# Shaping a nanobody against a thiamine-binding domain protein

Our target is a thiamine-binding protein domain-containing protein from Bacteroidota. The site spans two helices and a neighboring strand.

Target sequence: MDKTVNIALQILPSSHSVHPYALVDKAIEVIAASGLRYKVTPFETVMEGSYDKIMEVIKQAQEACYEAGAESLMTYVKIQTSRENVSIEDKMEKYE

Starting nanobody: QVQLVESGGGMVQPGGSLRLSCAASGFTFSDYAMSWVRRAPGKGPEWVSSILSDGSITLYADSVKGRFTISRDNAKNTLYLQMNSLKPEDTALYYCAKVVGPEYPYEGDWGQGTQVTVSS

This is the structural model for those sequences.
């Protein structure tokens, strides 16, 4: 099913040798290089695209954290799907 | 002022190979992920491949996986794309691009690019 979904990702790395900030930056670098539309918030990164593409990118982001020195990761994923494409247009609200 | 100069394109038969180069200046090359993007006749830009700032991870569009290899030489400020097993659908103008954050599109205007033409 090639519907467009939104998936939020939060990676919480642990390492005795590398600051967590540097590990999160590596994950964000993978997402930025992926060709997906995305937005970074203080708590999570939201990606828009096909389910399979986003999940592949999540795996690559996890691998990047390990290569950069992560010893373990807690990975939280929030998935918004629908029988129709999830679109930014359905959320066009302006300030009241 | 970011400058990216592509080279190495040309005409090649199906199944052939080309190696593209991109000379970078005006920024600290080793701090940024880099991408190849192509524009085929009558189509918008298509992302092809990316490589992280330190070269540790490479990413590919499904259409080029197994045929193209992205690489970089941070000492020479140069990005490369080795293209093997070329197909007519790879015909396009190829550009390199500096990857910036989500709130900042690829920095700089696209240069002239380098033309790759695959035909018999």
């Amino acid at each position: 099913m090639d519907k467009t979904v939104n998936i939020a990702l939060q990676i919480l790395p642990s390492s005795h040798s590398v600051h967590p900030y540097a590990l999160v930056d590596k994950a964000i670098e993978v997402i930025a290089a992926s060709g997906l539309r995305y937005k970074v918030t203080p708590f999570e990164t939201v990606m828009e695209g096909s389910y399979d593409k986003i999940m592949e990118v999540i795996k690559q982001a996890q691998e990047a954290c390990y290569e950069a020195g992560a010893e373990s990761l807690m990975t939280y994923v929030k998935i918004q799907t629908s029988r129709e494409n999830v679109s930014i247009e359905d959320k066009m609200e302006k300030y009241e | 002022q970011v400058q990216l100069v592509e080279s190495g394109g040309g005409m090649v038969q199906p199944g052939g190979s080309l190696r593209l180069s991109c000379a970078a200046s005006g920024f600290t090359f080793s701090d940024y992920a880099m991408s190849w993007v192509r524009r085929a006749p009558g189509k918008g830009p298509e992302w092809v491949s990316s490589i992280l700032s330190d070269g540790s991870i490479t990413l590919y569009a499904d259409s080029v996986k197994g045929r193209f290899t992205i690489s970089r030489d941070n000492a020479k400020n140069t990005l490369y794309l080795q293209m093997n097993s070329l197909k007519p659908e790879d015909t396009a103008l190829y550009y390199c691009a500096k990857v910036v954050g989500p709130e900042y599109p690829y920095e700089g205007d696209w240069g002239q690019g380098t033309q790759v033409t695959v035909s018999s």

Every structure and binding outcome here is a computer prediction, not a measurement. Numbering runs sequentially along each chain, without an antibody scheme.

At the start, the binder's CDR2 makes most of the contacts. S50 hydrogen-bonds to the backbone of target A33, S53 hydrogen-bonds to target E29, and D54 forms a salt bridge with target K26. Binder L52, I57 and L59 lie against the helices, while CDR3 reaches target A32 and Y38. Each trial makes swaps in the best design so far, which we call the parent.

## Trial 1: L52F and I57N

Together, L52F and I57N are predicted to destabilize the complex severely. In the parent, L52 rests on target E29 and V30, and I57 on target A64. The variant has no reliable placement, so crowding by phenylalanine is only a guess.

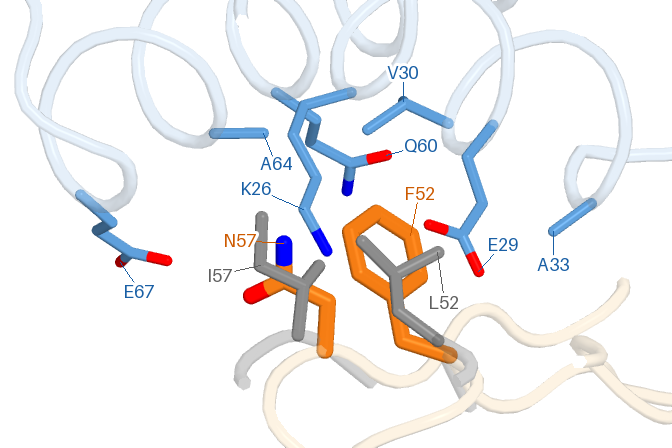
L52F and I57N, old side chains gray and new ones orange, with target E29, V30 and A64 in blue. The close-ups each come from a single predicted structure, whose polar contacts are dashed; the text counts only contacts that most of the models share.

## Trial 2: S50Y and I57E

With S50Y and I57E, predicted binding is greatly reduced, and the pose is uncertain. The small S50 bonds to the target backbone, where a tyrosine may not fit. Glutamate also replaces a nonpolar neighbor of target A64 with a charge.

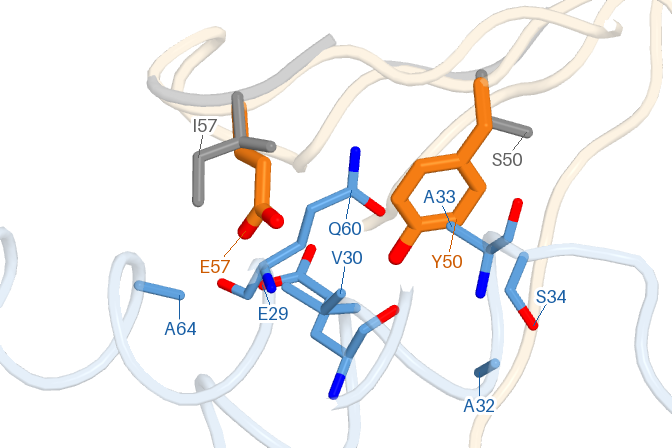
S50Y and I57E, laid onto the parent's pose near target A33 and A64.

## Trial 3: S53N, D54W and P102F

The combination of S53N, D54W and P102F is computed to be highly unfavorable. It alters the partners of target E29, K26 and Y38, respectively. Tryptophan cannot keep the salt bridge, but without a dependable structure we cannot single it out.

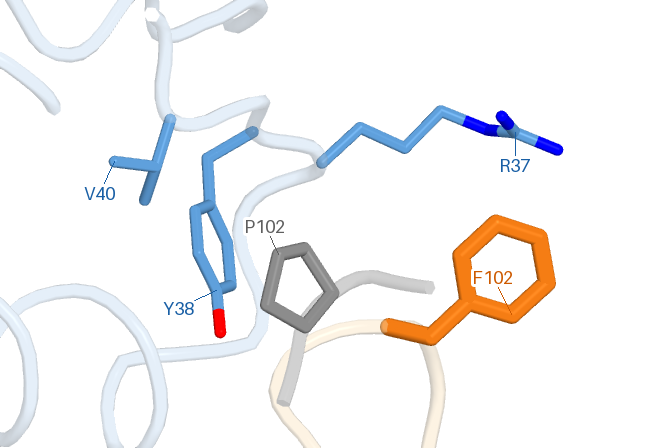
P102F beside target R37, Y38 and V40.

## Trial 4: L59M and P102L

L59M with P102L is predicted to stabilize the complex, and both swaps carry forward. The flexible methionine keeps target A33 and trades target Q60 for V30 and S34.

Leucine, unlike proline, has a backbone NH to donate. L102 touches target V40 and forms a backbone hydrogen bond with it, while binder Y104 pairs with target Y38 and binder E103 meets target K39. Either swap could supply the gain.

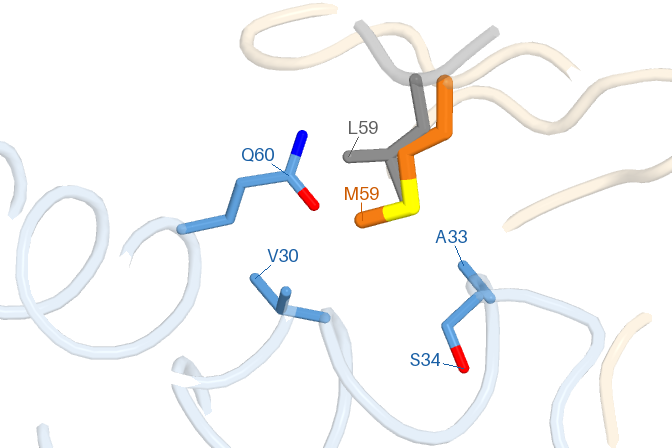
L59M among target V30, A33, S34 and Q60.

## Trial 5: L102G, E103K and Y104P

After L102G, E103K and Y104P, predicted binding is essentially unchanged, so the parent stays. The swapped residues release target V40 and K39, and Y104's backbone pairing disappears. New contacts may compensate: G102 bonds to target Y38, and binder P105 meets target G35.

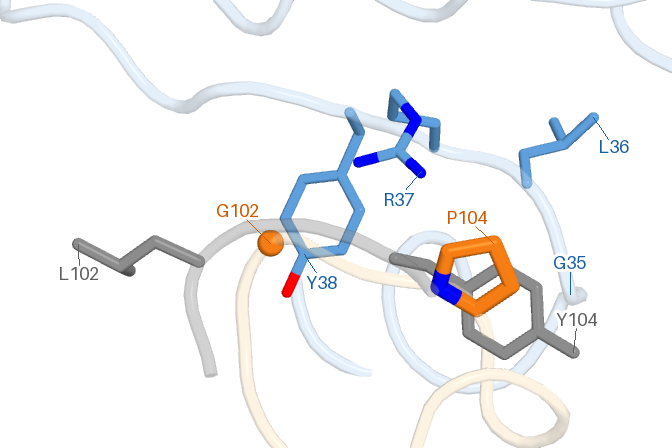
Y104P and L102G near target R37 and Y38, with the parent laid onto the new pose.

## Trial 6: M59L, E103K and P105I

M59L, E103K and P105I are predicted to be deleterious as a set. L59 trades target V30 for Q60, and I105 only grazes target G35. Although K103 bonds to target Y38, the backbone pairings of binder L102 and Y104 vanish, which may explain the decline.

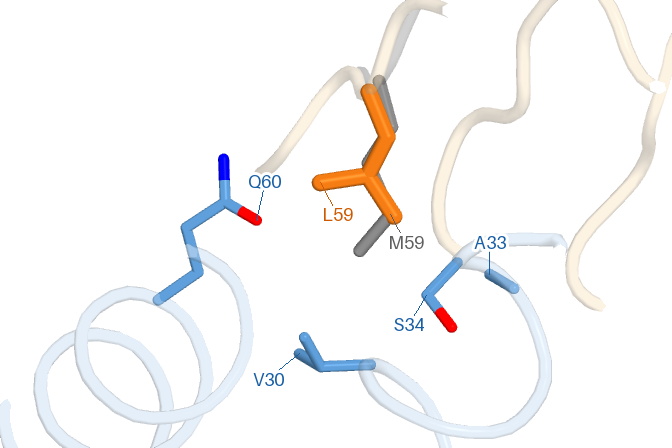
M59L beside target V30, A33, S34 and Q60.

## Trial 7: L102G and Y104P

On their own, L102G and Y104P are predicted to be neutral, and we keep the parent. G102 takes over the backbone pairing with target Y38, and P104 retains target R37. Comparison with trial 5 suggests that E103K matters little in this setting.

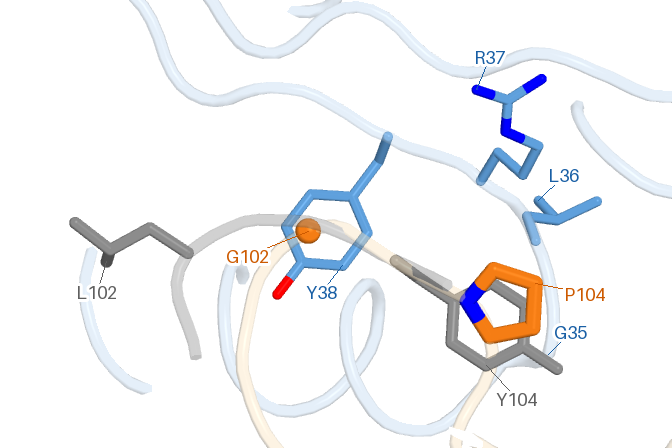
Y104P and L102G along target G35 to Y38, with the parent laid onto the new pose.

## Trial 8: S56N, M59L and P105R

S56N, M59L and P105R leave predicted binding about unchanged and are not kept. Neither N56 nor R105 steadily engages the target, and L59 holds only target A33. Losing the methionine therefore does not always bring a net cost.

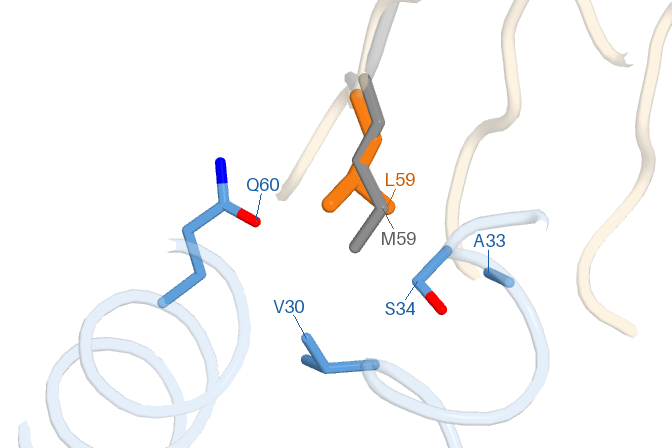
M59L with target V30, A33, S34 and Q60.

## Trial 9: M59L and L102G

Pairing M59L with L102G is computed to be unfavorable. Contacts with target V30 and V40 go, as does Y104's backbone pairing. G102 bonds to target Y38 and binder E103 gains a salt bridge with target K39, apparently without making up the loss.

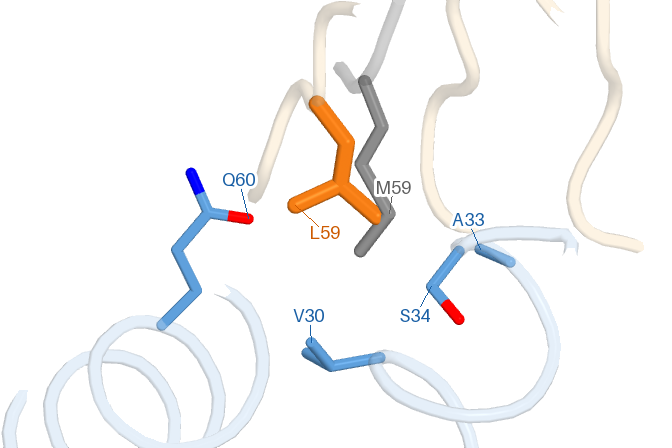
M59L near target V30, A33 and S34.

## Trial 10: S50E, E103F and P105Q

Predicted binding is sharply reduced by S50E, E103F and P105Q, and no trustworthy pose emerges. In the parent, E103 touches target K39 and P105 has no steady partner. As in trial 2, enlarging S50 beside the target backbone is a plausible but unisolated cause.

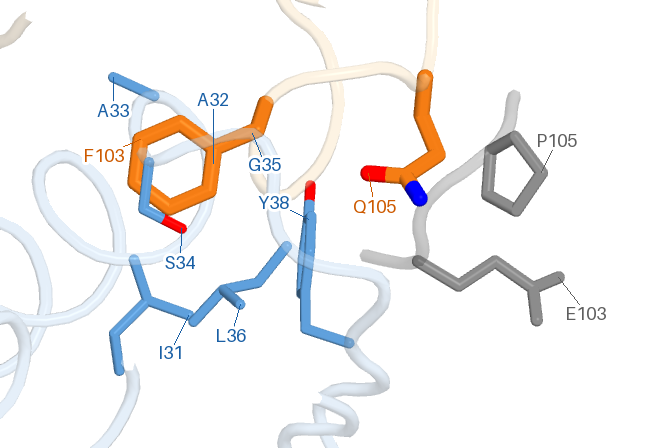
E103F and P105Q, laid onto the parent's pose near target G35, L36 and Y38.

## Trial 11: V100D, L102G and Y104P

The trio V100D, L102G and Y104P is predicted to be neutral, leaving the parent in place. D100 finds no lasting partner, G102 skims the target strand, and P104 rests against target G35 and R37. This loop seems to tolerate several arrangements.

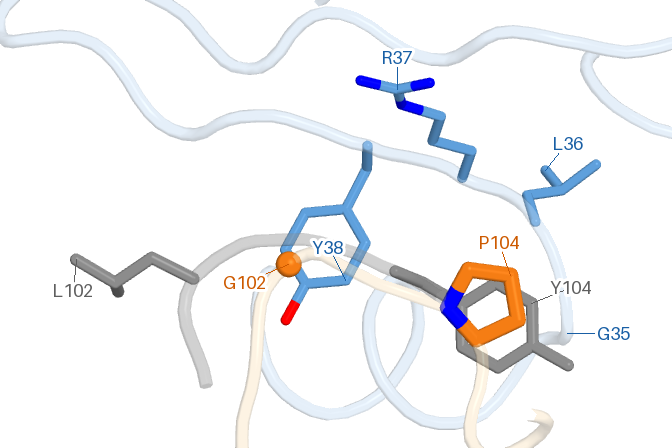
Y104P and L102G near target G35, R37 and Y38, with the parent laid onto the new pose.

## Trial 12: Y32H, L102V and E103S

With Y32H, L102V and E103S, predicted binding is roughly unchanged, and the parent stands. In CDR1, histidine brushes target E29 just as tyrosine does. V102 loses target V40, and S103 only grazes target Y38 and K39. The contacts do not explain why this costs so little.

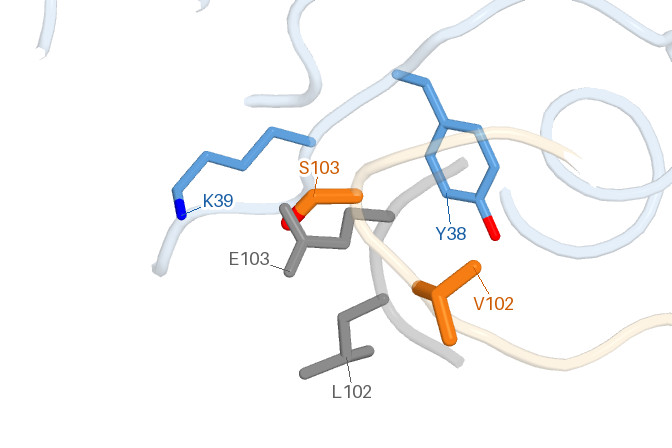
L102V and E103S near target Y38 and K39, with the parent laid onto the new pose.

## Trial 13: I57Y, L102G and Y104P

Predicted binding is improved by I57Y, L102G and Y104P, and all three enter the parent. Where isoleucine touches only target A64, tyrosine spreads along target Q60, E63, A64 and E67 and hydrogen-bonds to E63. In CDR3, G102 bonds to target Y38, and E103 forms a salt bridge with target R37.

Because the other two swaps are neutral in trial 7, we can credit I57Y in this background. Its ring probably covers more of the helix while its hydroxyl suits the polar surroundings.

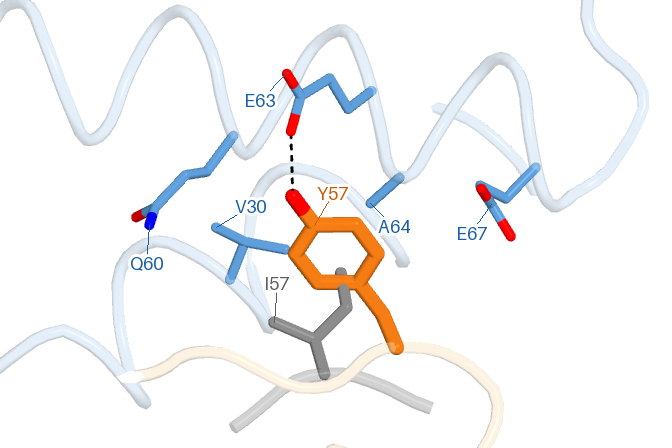
I57Y beside target Q60, E63, A64 and E67.

## Trial 14: A33H, L52R and Y57F

The binder swaps A33H, L52R and Y57F are predicted to be strongly deleterious, and the variant cannot be placed reliably. The parent's A33, in CDR1, and L52 both lean on target E29, where larger residues may crowd. Phenylalanine also lacks the hydroxyl to bond with target E63.

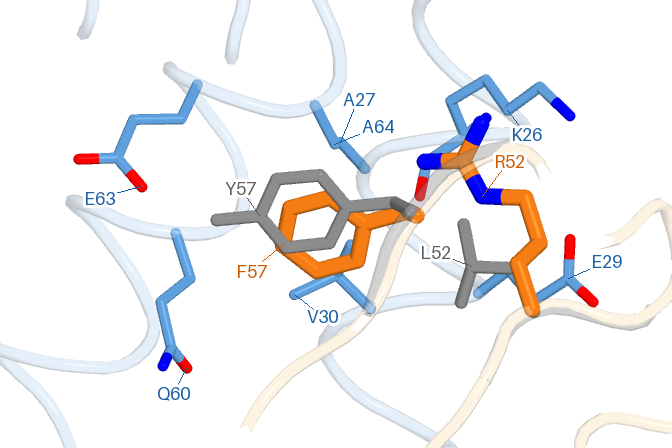
Y57F and L52R, laid onto the parent's pose near target K26, E29, V30 and E63.

## Trial 15: L52K and P104T

L52K plus P104T is predicted to destabilize the complex greatly, leaving its geometry unresolved. The parent's L52 nestles against target K26, E29 and V30, and P104 against target R37. Every trial replacing L52 has fared badly, suggesting that leucine's size and nonpolar surface matter, though it never changes alone.

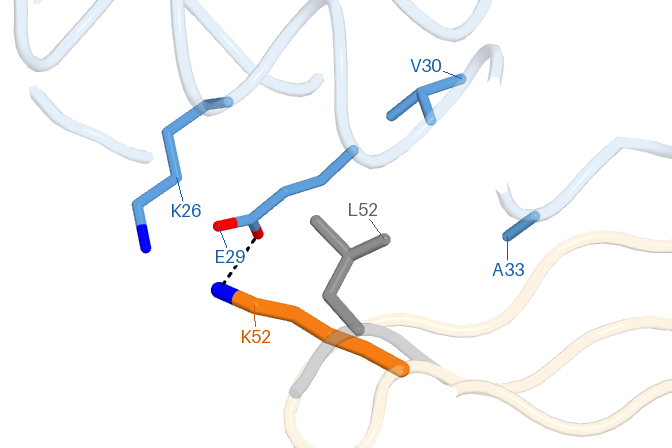
L52K among target K26, E29, V30 and A33.

## Trial 16: G101I and P105L

G101I and P105L are computed to be favorable together, and both are kept. Isoleucine adds a nonpolar contact with target I28, while L105 stays against target G35. The loop releases target R37, and binder V100 and E103 gain hydrogen bonds to target Y38. Covering I28 is an appealing explanation, but we cannot separate the swaps.

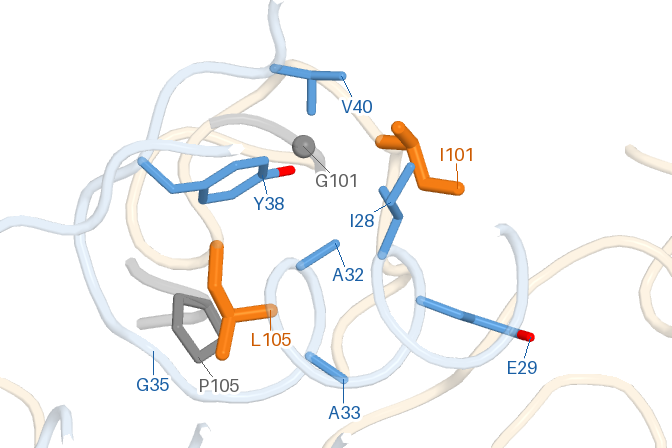
G101I and P105L near target I28, G35 and Y38.

## The resulting design: I57Y, L59M, G101I, P102G, Y104P and P105L

Trial 16 gives the best design overall. Its predicted binding is greatly improved over the start, and its interface is modelled with confidence.

Final sequence: QVQLVESGGGMVQPGGSLRLSCAASGFTFSDYAMSWVRRAPGKGPEWVSSILSDGSYTMYADSVKGRFTISRDNAKNTLYLQMNSLKPEDTALYYCAKVVIGEPLYEGDWGQGTQVTVSS

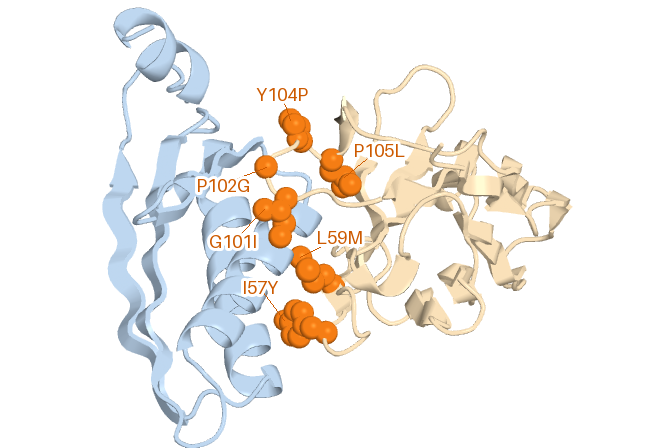
The final complex, target pale blue and binder pale orange, with side chains that differ from the start as orange spheres.

So what does this target want? The predictions favor a CDR2 that keeps small hydrogen-bonding serines at 50 and 53, leucine at 52 against target E29 and V30, and aspartate at 54 facing target K26. Tyrosine at binder 57, reaching target E63, is the best-supported single gain. Methionine at binder 59 has weaker support.

In CDR3, they favor nonpolar side chains at 101 and 105, tested as a pair, in a loop whose backbone can hydrogen-bond to target Y38. Binder positions 102 to 104 accept varied side chains. The predictions argue against bulky or charged replacements at binder 50 and 52, and against disturbing the polar pair at 53 and 54, although each warning rests on combined swaps.